Binding a strand edge on the THUMP domain of a probable tRNA sulfurtransferase

An exposed β-strand edge poses a double problem: its backbone needs hydrogen-bond partners in register, while the nonpolar side chains around it need cover from water. A 74-residue minibinder faced such a site on the THUMP domain of a probable tRNA sulfurtransferase from Anoxybacillus flavithermus. Structures and effects on binding alike were computed, not measured.

Target sequence: HPVIEKLQEVFGIQSLSLALKTESDLQKIKEATLFFVKQFPYEGKTFKISARRADKQFPITTNELNYELGSYVLKNTTGLTVDVHHPDIDVRVEVRKEGTYITAYD

Starting binder: GLLARLEALRRLLSAILERAQRGERVTVTFPLGDREIVFAFSFRPGPFSPRARRRMERVDARARRMVEAAERAQ

The predicted pose of the binder on its target:
Amino acid sequence: HPVIEKLQEVFGIQSLSLALKTESDLQKIKEATLFFVKQFPYEGKTFKISARRADKQFPITTNELNYELGSYVLKNTTGLTVDVHHPDIDVRVEVRKEGTYITAYD
Amino acid sequence: GLLARLEALRRLLSAILERAQRGERVTVTFPLGDREIVFAFSFRPGPFSPRARRRMERVDARARRMVEAAERAQ
Repeated sequence: HPVIEKLQEVFGIQSLSLALKTESDLQKIKEATLFFVKQFPYEGKTFKISARRADKQFPITTNELNYELGSYVLKNTTGLTVDVHHPDIDVRVEVRKEGTYITAYD
Repeated sequence: GLLARLEALRRLLSAILERAQRGERVTVTFPLGDREIVFAFSFRPGPFSPRARRRMERVDARARRMVEAAERAQ
């Protein structure tokens, strides 16, 4: 029992996330986002892009970034549609000075 | 190639075990062409739950698919 409690402290994982990091450049972000989305079985599914700019010097607004990434994904896939409330693939994009992190939840 | 990618995943598992003993947040990066795959972990005291195991398996499968897709494009 006490030995098990000590092992529990070593083995617990509270959270685990996976992100794709790319250069903070609009075209590179578009391409990386598309690449990430294509790793899901996406045909017939819905998605949402939620971008945030931690780097306020990034040259386009958050609303423009959401539009650019969403339209790029739609243009370069078939069978995906947008659902802002209950997406099958919830894509999150964080733009920072050192790079842009792309992750998704399904 | 593939052998190098498998070795990177084994190193990730080793890093998880070491950090779990210290209770630290772990970030591990793995190059993928001109991009990087980034894993982020946080640890808590307690048993390895079935939910956490399923999450680990999904993340690992996704990382493997990304590596395989990048290698096919070569």

The binder's second strand and the following loop ran along target G12 to K21. Its second helix lay over target I13, L16 and L18 and reached the helix bearing target F35, F36 and Q39. Each variant was made from the best design so far, called the template.

The first variant was E36Y/A69V. Strand residue E36 held target K21 by a backbone hydrogen bond and a salt bridge, and helical A69 touched target F35. For this variant, predicted binding persisted about unchanged, and the template was kept. Tyrosine retained the backbone bond and lay against the lysine, while valine still met target F35, so the salt bridge appeared dispensable here.

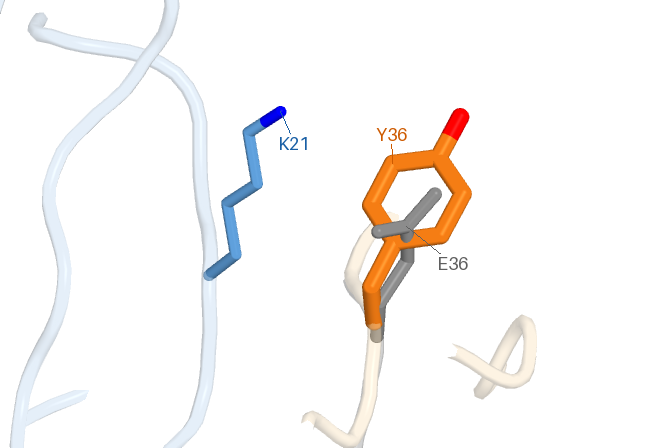
E36Y beside target K21, with the old side chain gray, the new one orange and the target blue. Only one of the repeated predictions is pictured each time, with dashes for its possible hydrogen bonds; only those that persist from model to model count as bonds in the text.

F48L altered a loop residue that rested on target I13. In terms of predicted binding, it left the binder on par with the template and was not retained. Leucine reached the same isoleucine, suggesting that this contact did not require an aromatic ring.

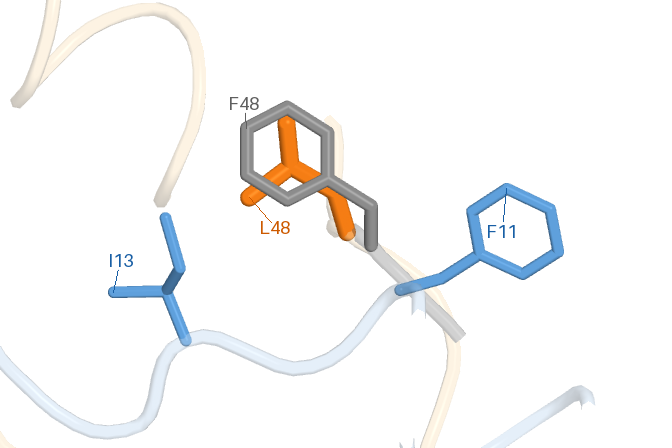
F48L with target F11 and I13.

R35V/I37V changed the second strand, where R35 lay against target L20 and A32 and I37 grazed target L18 and A19. The prediction amounted to a setback. The binder could not be placed reliably on the target, so no contacts were available to explain the loss or assign it to either mutation.

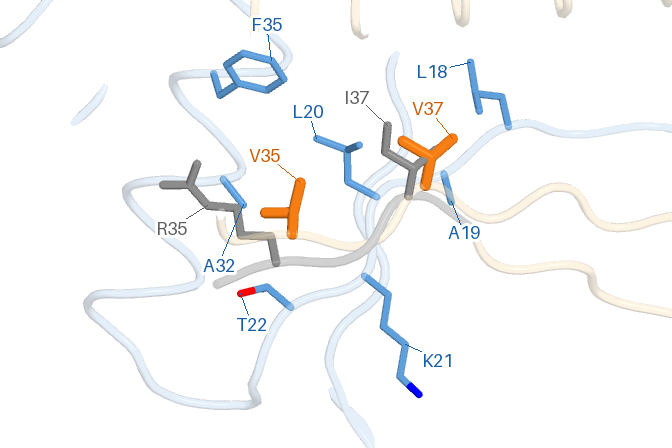
R35V/I37V near target L18 to T22, A32 and F35.

V38E/A40L replaced strand residues whose backbones paired with target A19 and S17, respectively. For this variant, modelled binding deteriorated, and no dependable bound arrangement emerged. The added charge or bulk may have disturbed strand pairing.

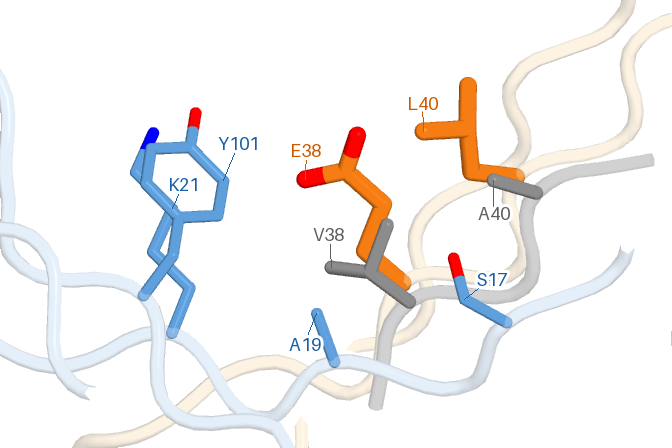
V38E/A40L with target S17, A19, K21 and Y101.

S42L/G46T came next. Strand residue S42 paired with target Q14 and S15 and also bonded to the latter through its hydroxyl, while loop residue G46 made a backbone bond to target G12. The mutations were predicted to make the binder inferior to the template. Its position on the target became uncertain, perhaps because the hydroxyl was lost or the loop was constrained.

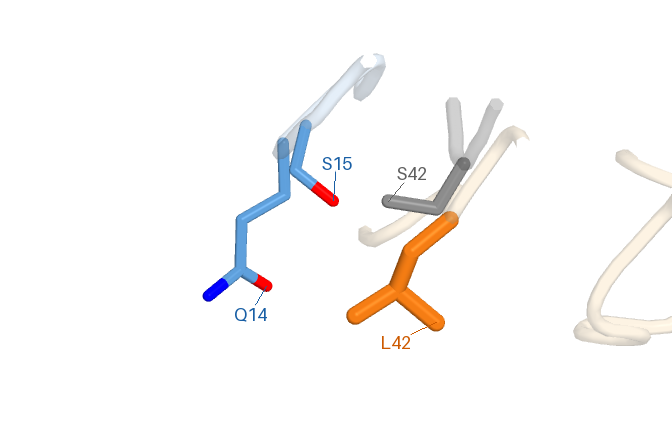
S42L beside target Q14 and S15.

In F41A/A52M, the original strand phenylalanine contacted target L16, and the second-helix alanine scarcely reached target I13. The computed result was an improvement, and this variant became the template. M52 settled against target I13, whereas A41 only brushed target S15 and L16. Binder G46 gained a backbone bond to target V10, and binder R55 a salt bridge to target D106. Methionine plausibly covered nonpolar surface beyond alanine's reach, although neither mutation was tested alone.

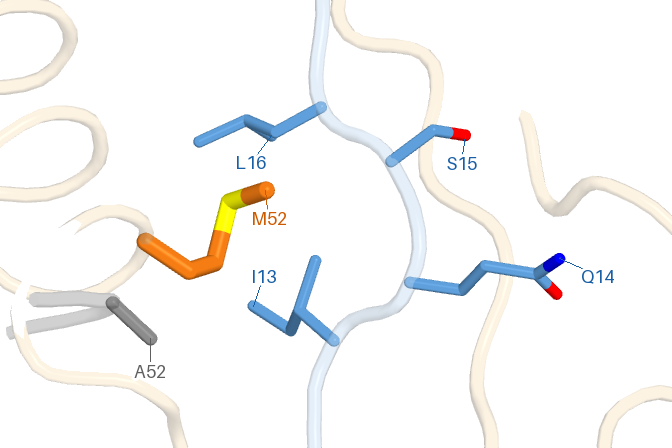
A52M alongside target I13 to L16.

F48I returned to the loop phenylalanine, which now touched target G12 and I13. Predicted binding improved, and the mutation was carried forward. Isoleucine had the same partners, so the contacts did not explain the gain. Its β-branched shape may have fitted the loop better, though the neutral leucine result came from a different template.

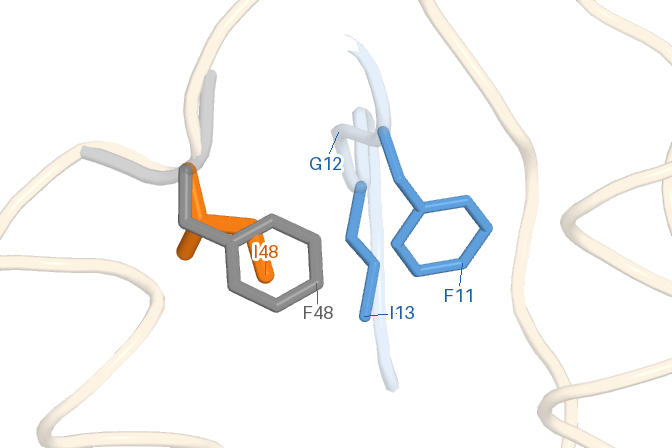
F48I with target F11, G12 and I13.

R44S/M66W involved the loop and the second helix. R44 bonded to the backbone of target G12 and leaned on target Q14, while M66 sat among target L18, L20, F35 and Q39. In modelled binding the variant was level with the template, which stayed in place. Serine kept only the backbone bond, and tryptophan added target A19 and F36. This patch seemed to tolerate a large ring, but broader contact brought the pair no net benefit.

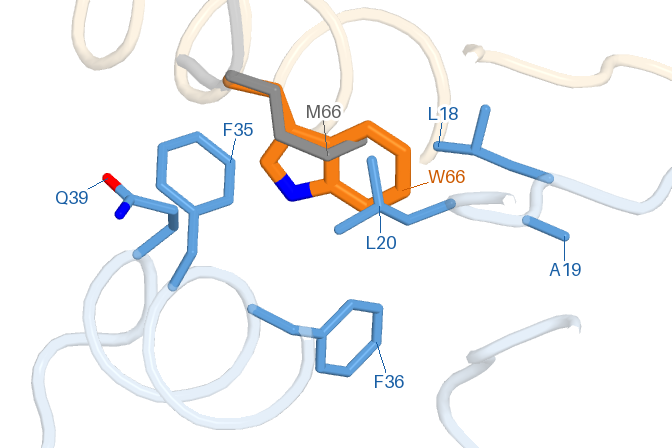
M66W among target L18, A19, L20, F35, F36 and Q39.

G46Y replaced the loop glycine that hydrogen-bonded to target G12. The prediction was a large setback. The backbone bond survived, leaving no lost contact to blame. Glycine permits backbone angles that are costly for other residues, and a need for that freedom would also fit the earlier variant containing G46T.

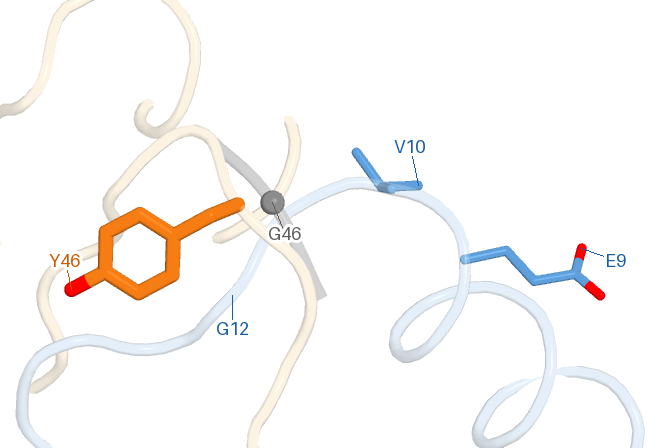
G46Y near target E9, V10 and G12.

In F43L/M52L, strand residue F43 had only skimmed target F11, G12 and Q14, while M52 covered target I13 and S15. For this variant, computed binding deteriorated. L43 reached target I13, but binder L52 and I48 both lost contact with it, and binder S42 lost a bond to the backbone of target S15. Branched leucine may have been a poor substitute for the longer, flexible methionine, although F43L could have contributed.

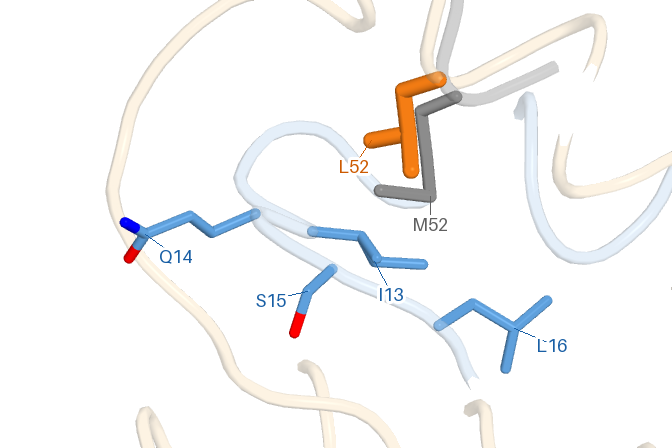
M52L with target I13, Q14, S15 and L16.

R25E/L32Q changed a loop arginine in marginal contact with target S17 and a first-strand leucine resting on target F35. The pair was predicted to make the binder far inferior to the template. Neither new residue held a lasting target contact, and binder I37 and V38 lost their packing against target L18 and K21. Removing nonpolar cover from target F35 was a likely cause, but the charge reversal could not be excluded.

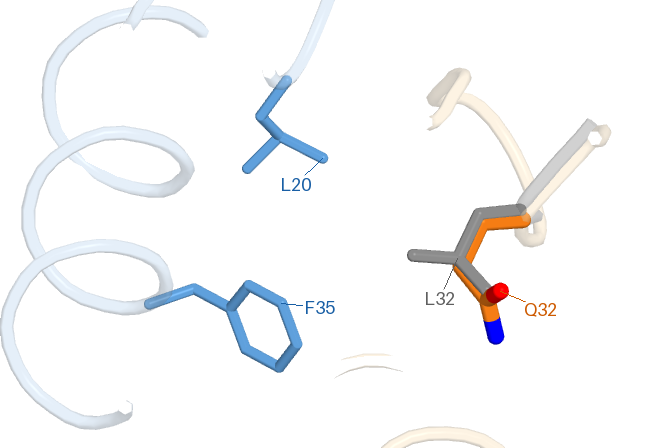
L32Q near target L20 and F35.

E36L/M52L altered both the glutamate paired with target K21 and the methionine over target I13 and S15. The computed outcome was a severe setback. L36 kept its backbone bond and packing without the salt bridge, and L52 touched only target I13. Since the bridge had earlier been lost harmlessly, suspicion fell on M52L, now common to two poorer variants but not isolated in either.

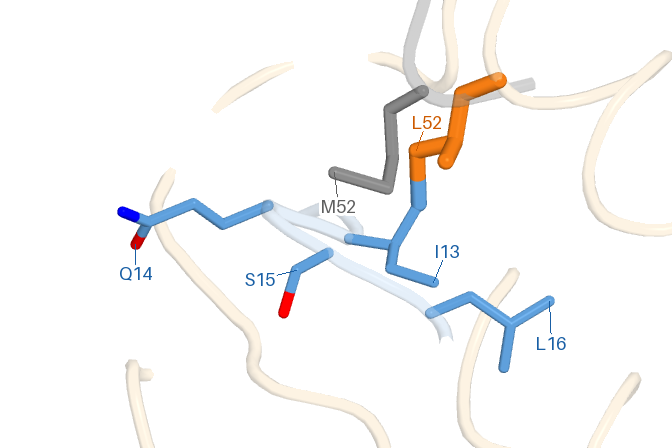
M52L beside the target strand from I13 to L16.

E18V/M56Y combined a first-helix position lacking any persistent target contact with a second-helix methionine lying on target I13 and L16. Predicted binding remained much the same, and the template stood. V18 stayed clear of the target, and tyrosine met both of methionine's partners, suggesting that there was room for a ring but little to gain from one.

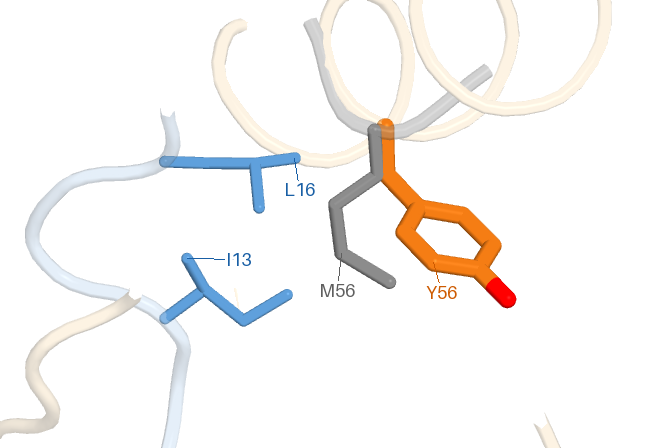
M56Y with target I13 and L16.

In L17M/M66Y, the first-helix leucine had touched target F11, and the methionine had touched target L18, L20, F35 and Q39. In terms of expected binding, the variant fell far below the template. M17 moved to target L7, Y66 exchanged target L20 for F36, and binder R58 lost a salt bridge to target D106. Because tryptophan had been tolerated at position 66, size alone was an unlikely cause. A hydroxyl in nonpolar surroundings, or the change at position 17, may have been responsible.

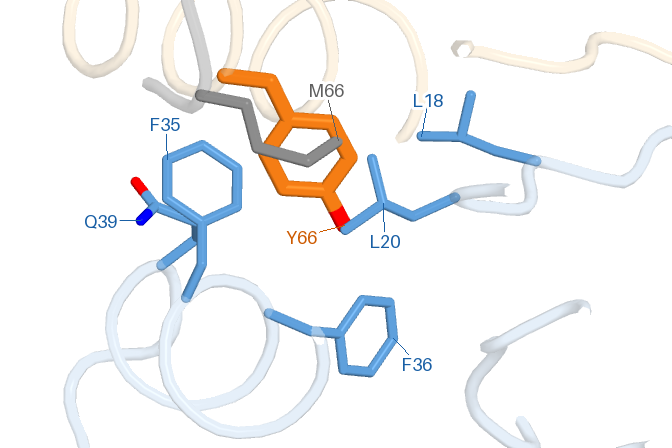
M66Y among target L18, L20, F35, F36 and Q39.

F43G/R62L replaced the phenylalanine that grazed target F11, G12 and Q14, along with a second-helix arginine that contacted target F36 and F40 and formed a salt bridge with target D106. The prediction was a large improvement, and the variant became the template. L62 nestled among target L18, F36, Q39 and F40. G43 made little contact, but binder L17 and Q21 newly reached target L16 and I13, respectively. Leucine probably suited the hydrophobic cluster better than a charged group, and removing the ring may have let the first helix approach. The two effects were not separated.

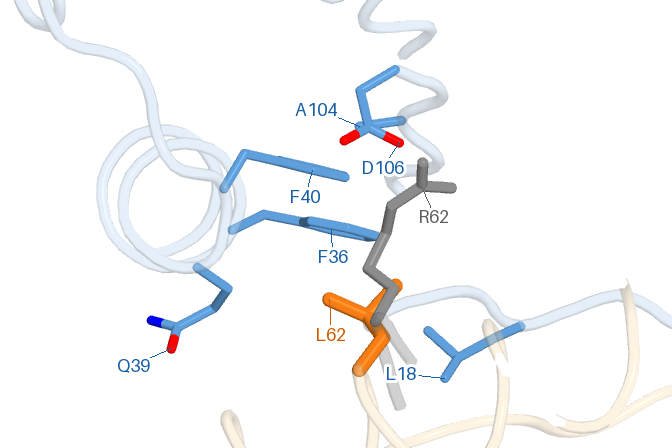
R62L with target L18, F36, Q39, F40 and D106.

V38S/A69Q changed the valine that paired with target A19 and touched target K21 and Y101, together with the alanine on target F35. Modelled binding was essentially unaltered, and neither mutation was kept. Serine preserved the backbone bond and now lay against target A19, while glutamine still met target F35. Backbone pairing apparently mattered more at position 38 than valine's side-chain contacts.

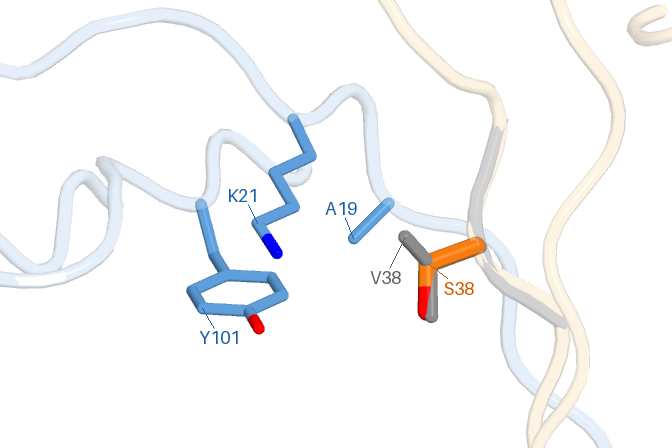
V38S near target A19, K21 and Y101.

R35G/R44P removed two arginines, one lying across target L20, A32 and F35, the other bonded through its backbone to target G12. In predicted binding the variant matched the template and did not replace it. G35 merely brushed target K21, while P44 made a backbone bond to target I13 and touched target Q14. New contacts from binder S49 and P50 to target F11 may have offset the lost packing.

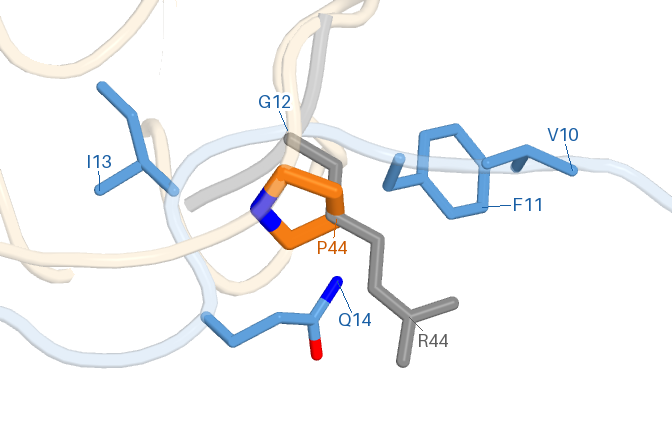
R44P alongside target V10 to Q14.

The best design overall was therefore F41A/F43G/F48I/A52M/R62L, predicted to bind far better than the start, with a confidently modelled interface.

Final binder: GLLARLEALRRLLSAILERAQRGERVTVTFPLGDREIVFAASGRPGPISPRMRRRMERVDALARRMVEAAERAQ

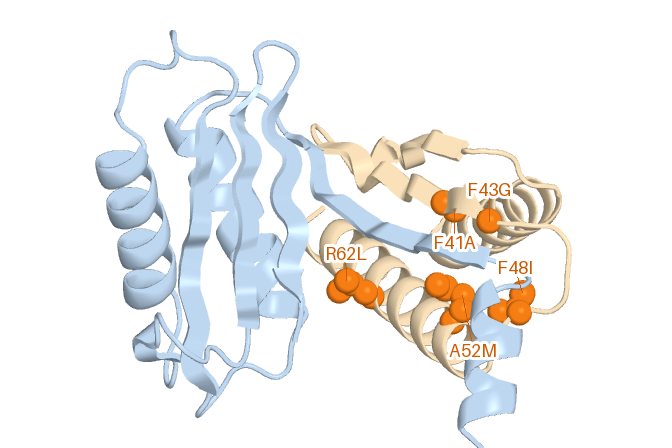
The final complex, with the target pale blue, the binder pale orange and side chains that differ from the start as orange spheres.

The predictions favored a binder that paired with the target's edge through the backbones of positions 36, 38, 40, 42 and 44 and covered the adjoining surface with mostly aliphatic side chains. In the preferred arrangement, binder I48 and M52 lay on target I13, binder M56 and V59 on target L16, and binder L32, L62 and M66 across the cluster of target L18, F35, F36 and F40. Small residues at binder positions 41 and 43 accompanied the gains, whereas the salt bridges from positions 36 and 62 appeared expendable, and positions 44, 56 and 69 tolerated substitution. The predictions argued against replacing binder G46. With less certainty, because the mutations came in pairs, they also disfavored a polar residue at 32, leucine at 42 or 52, tyrosine at 66, and R35V/I37V or V38E/A40L in the pairing strand.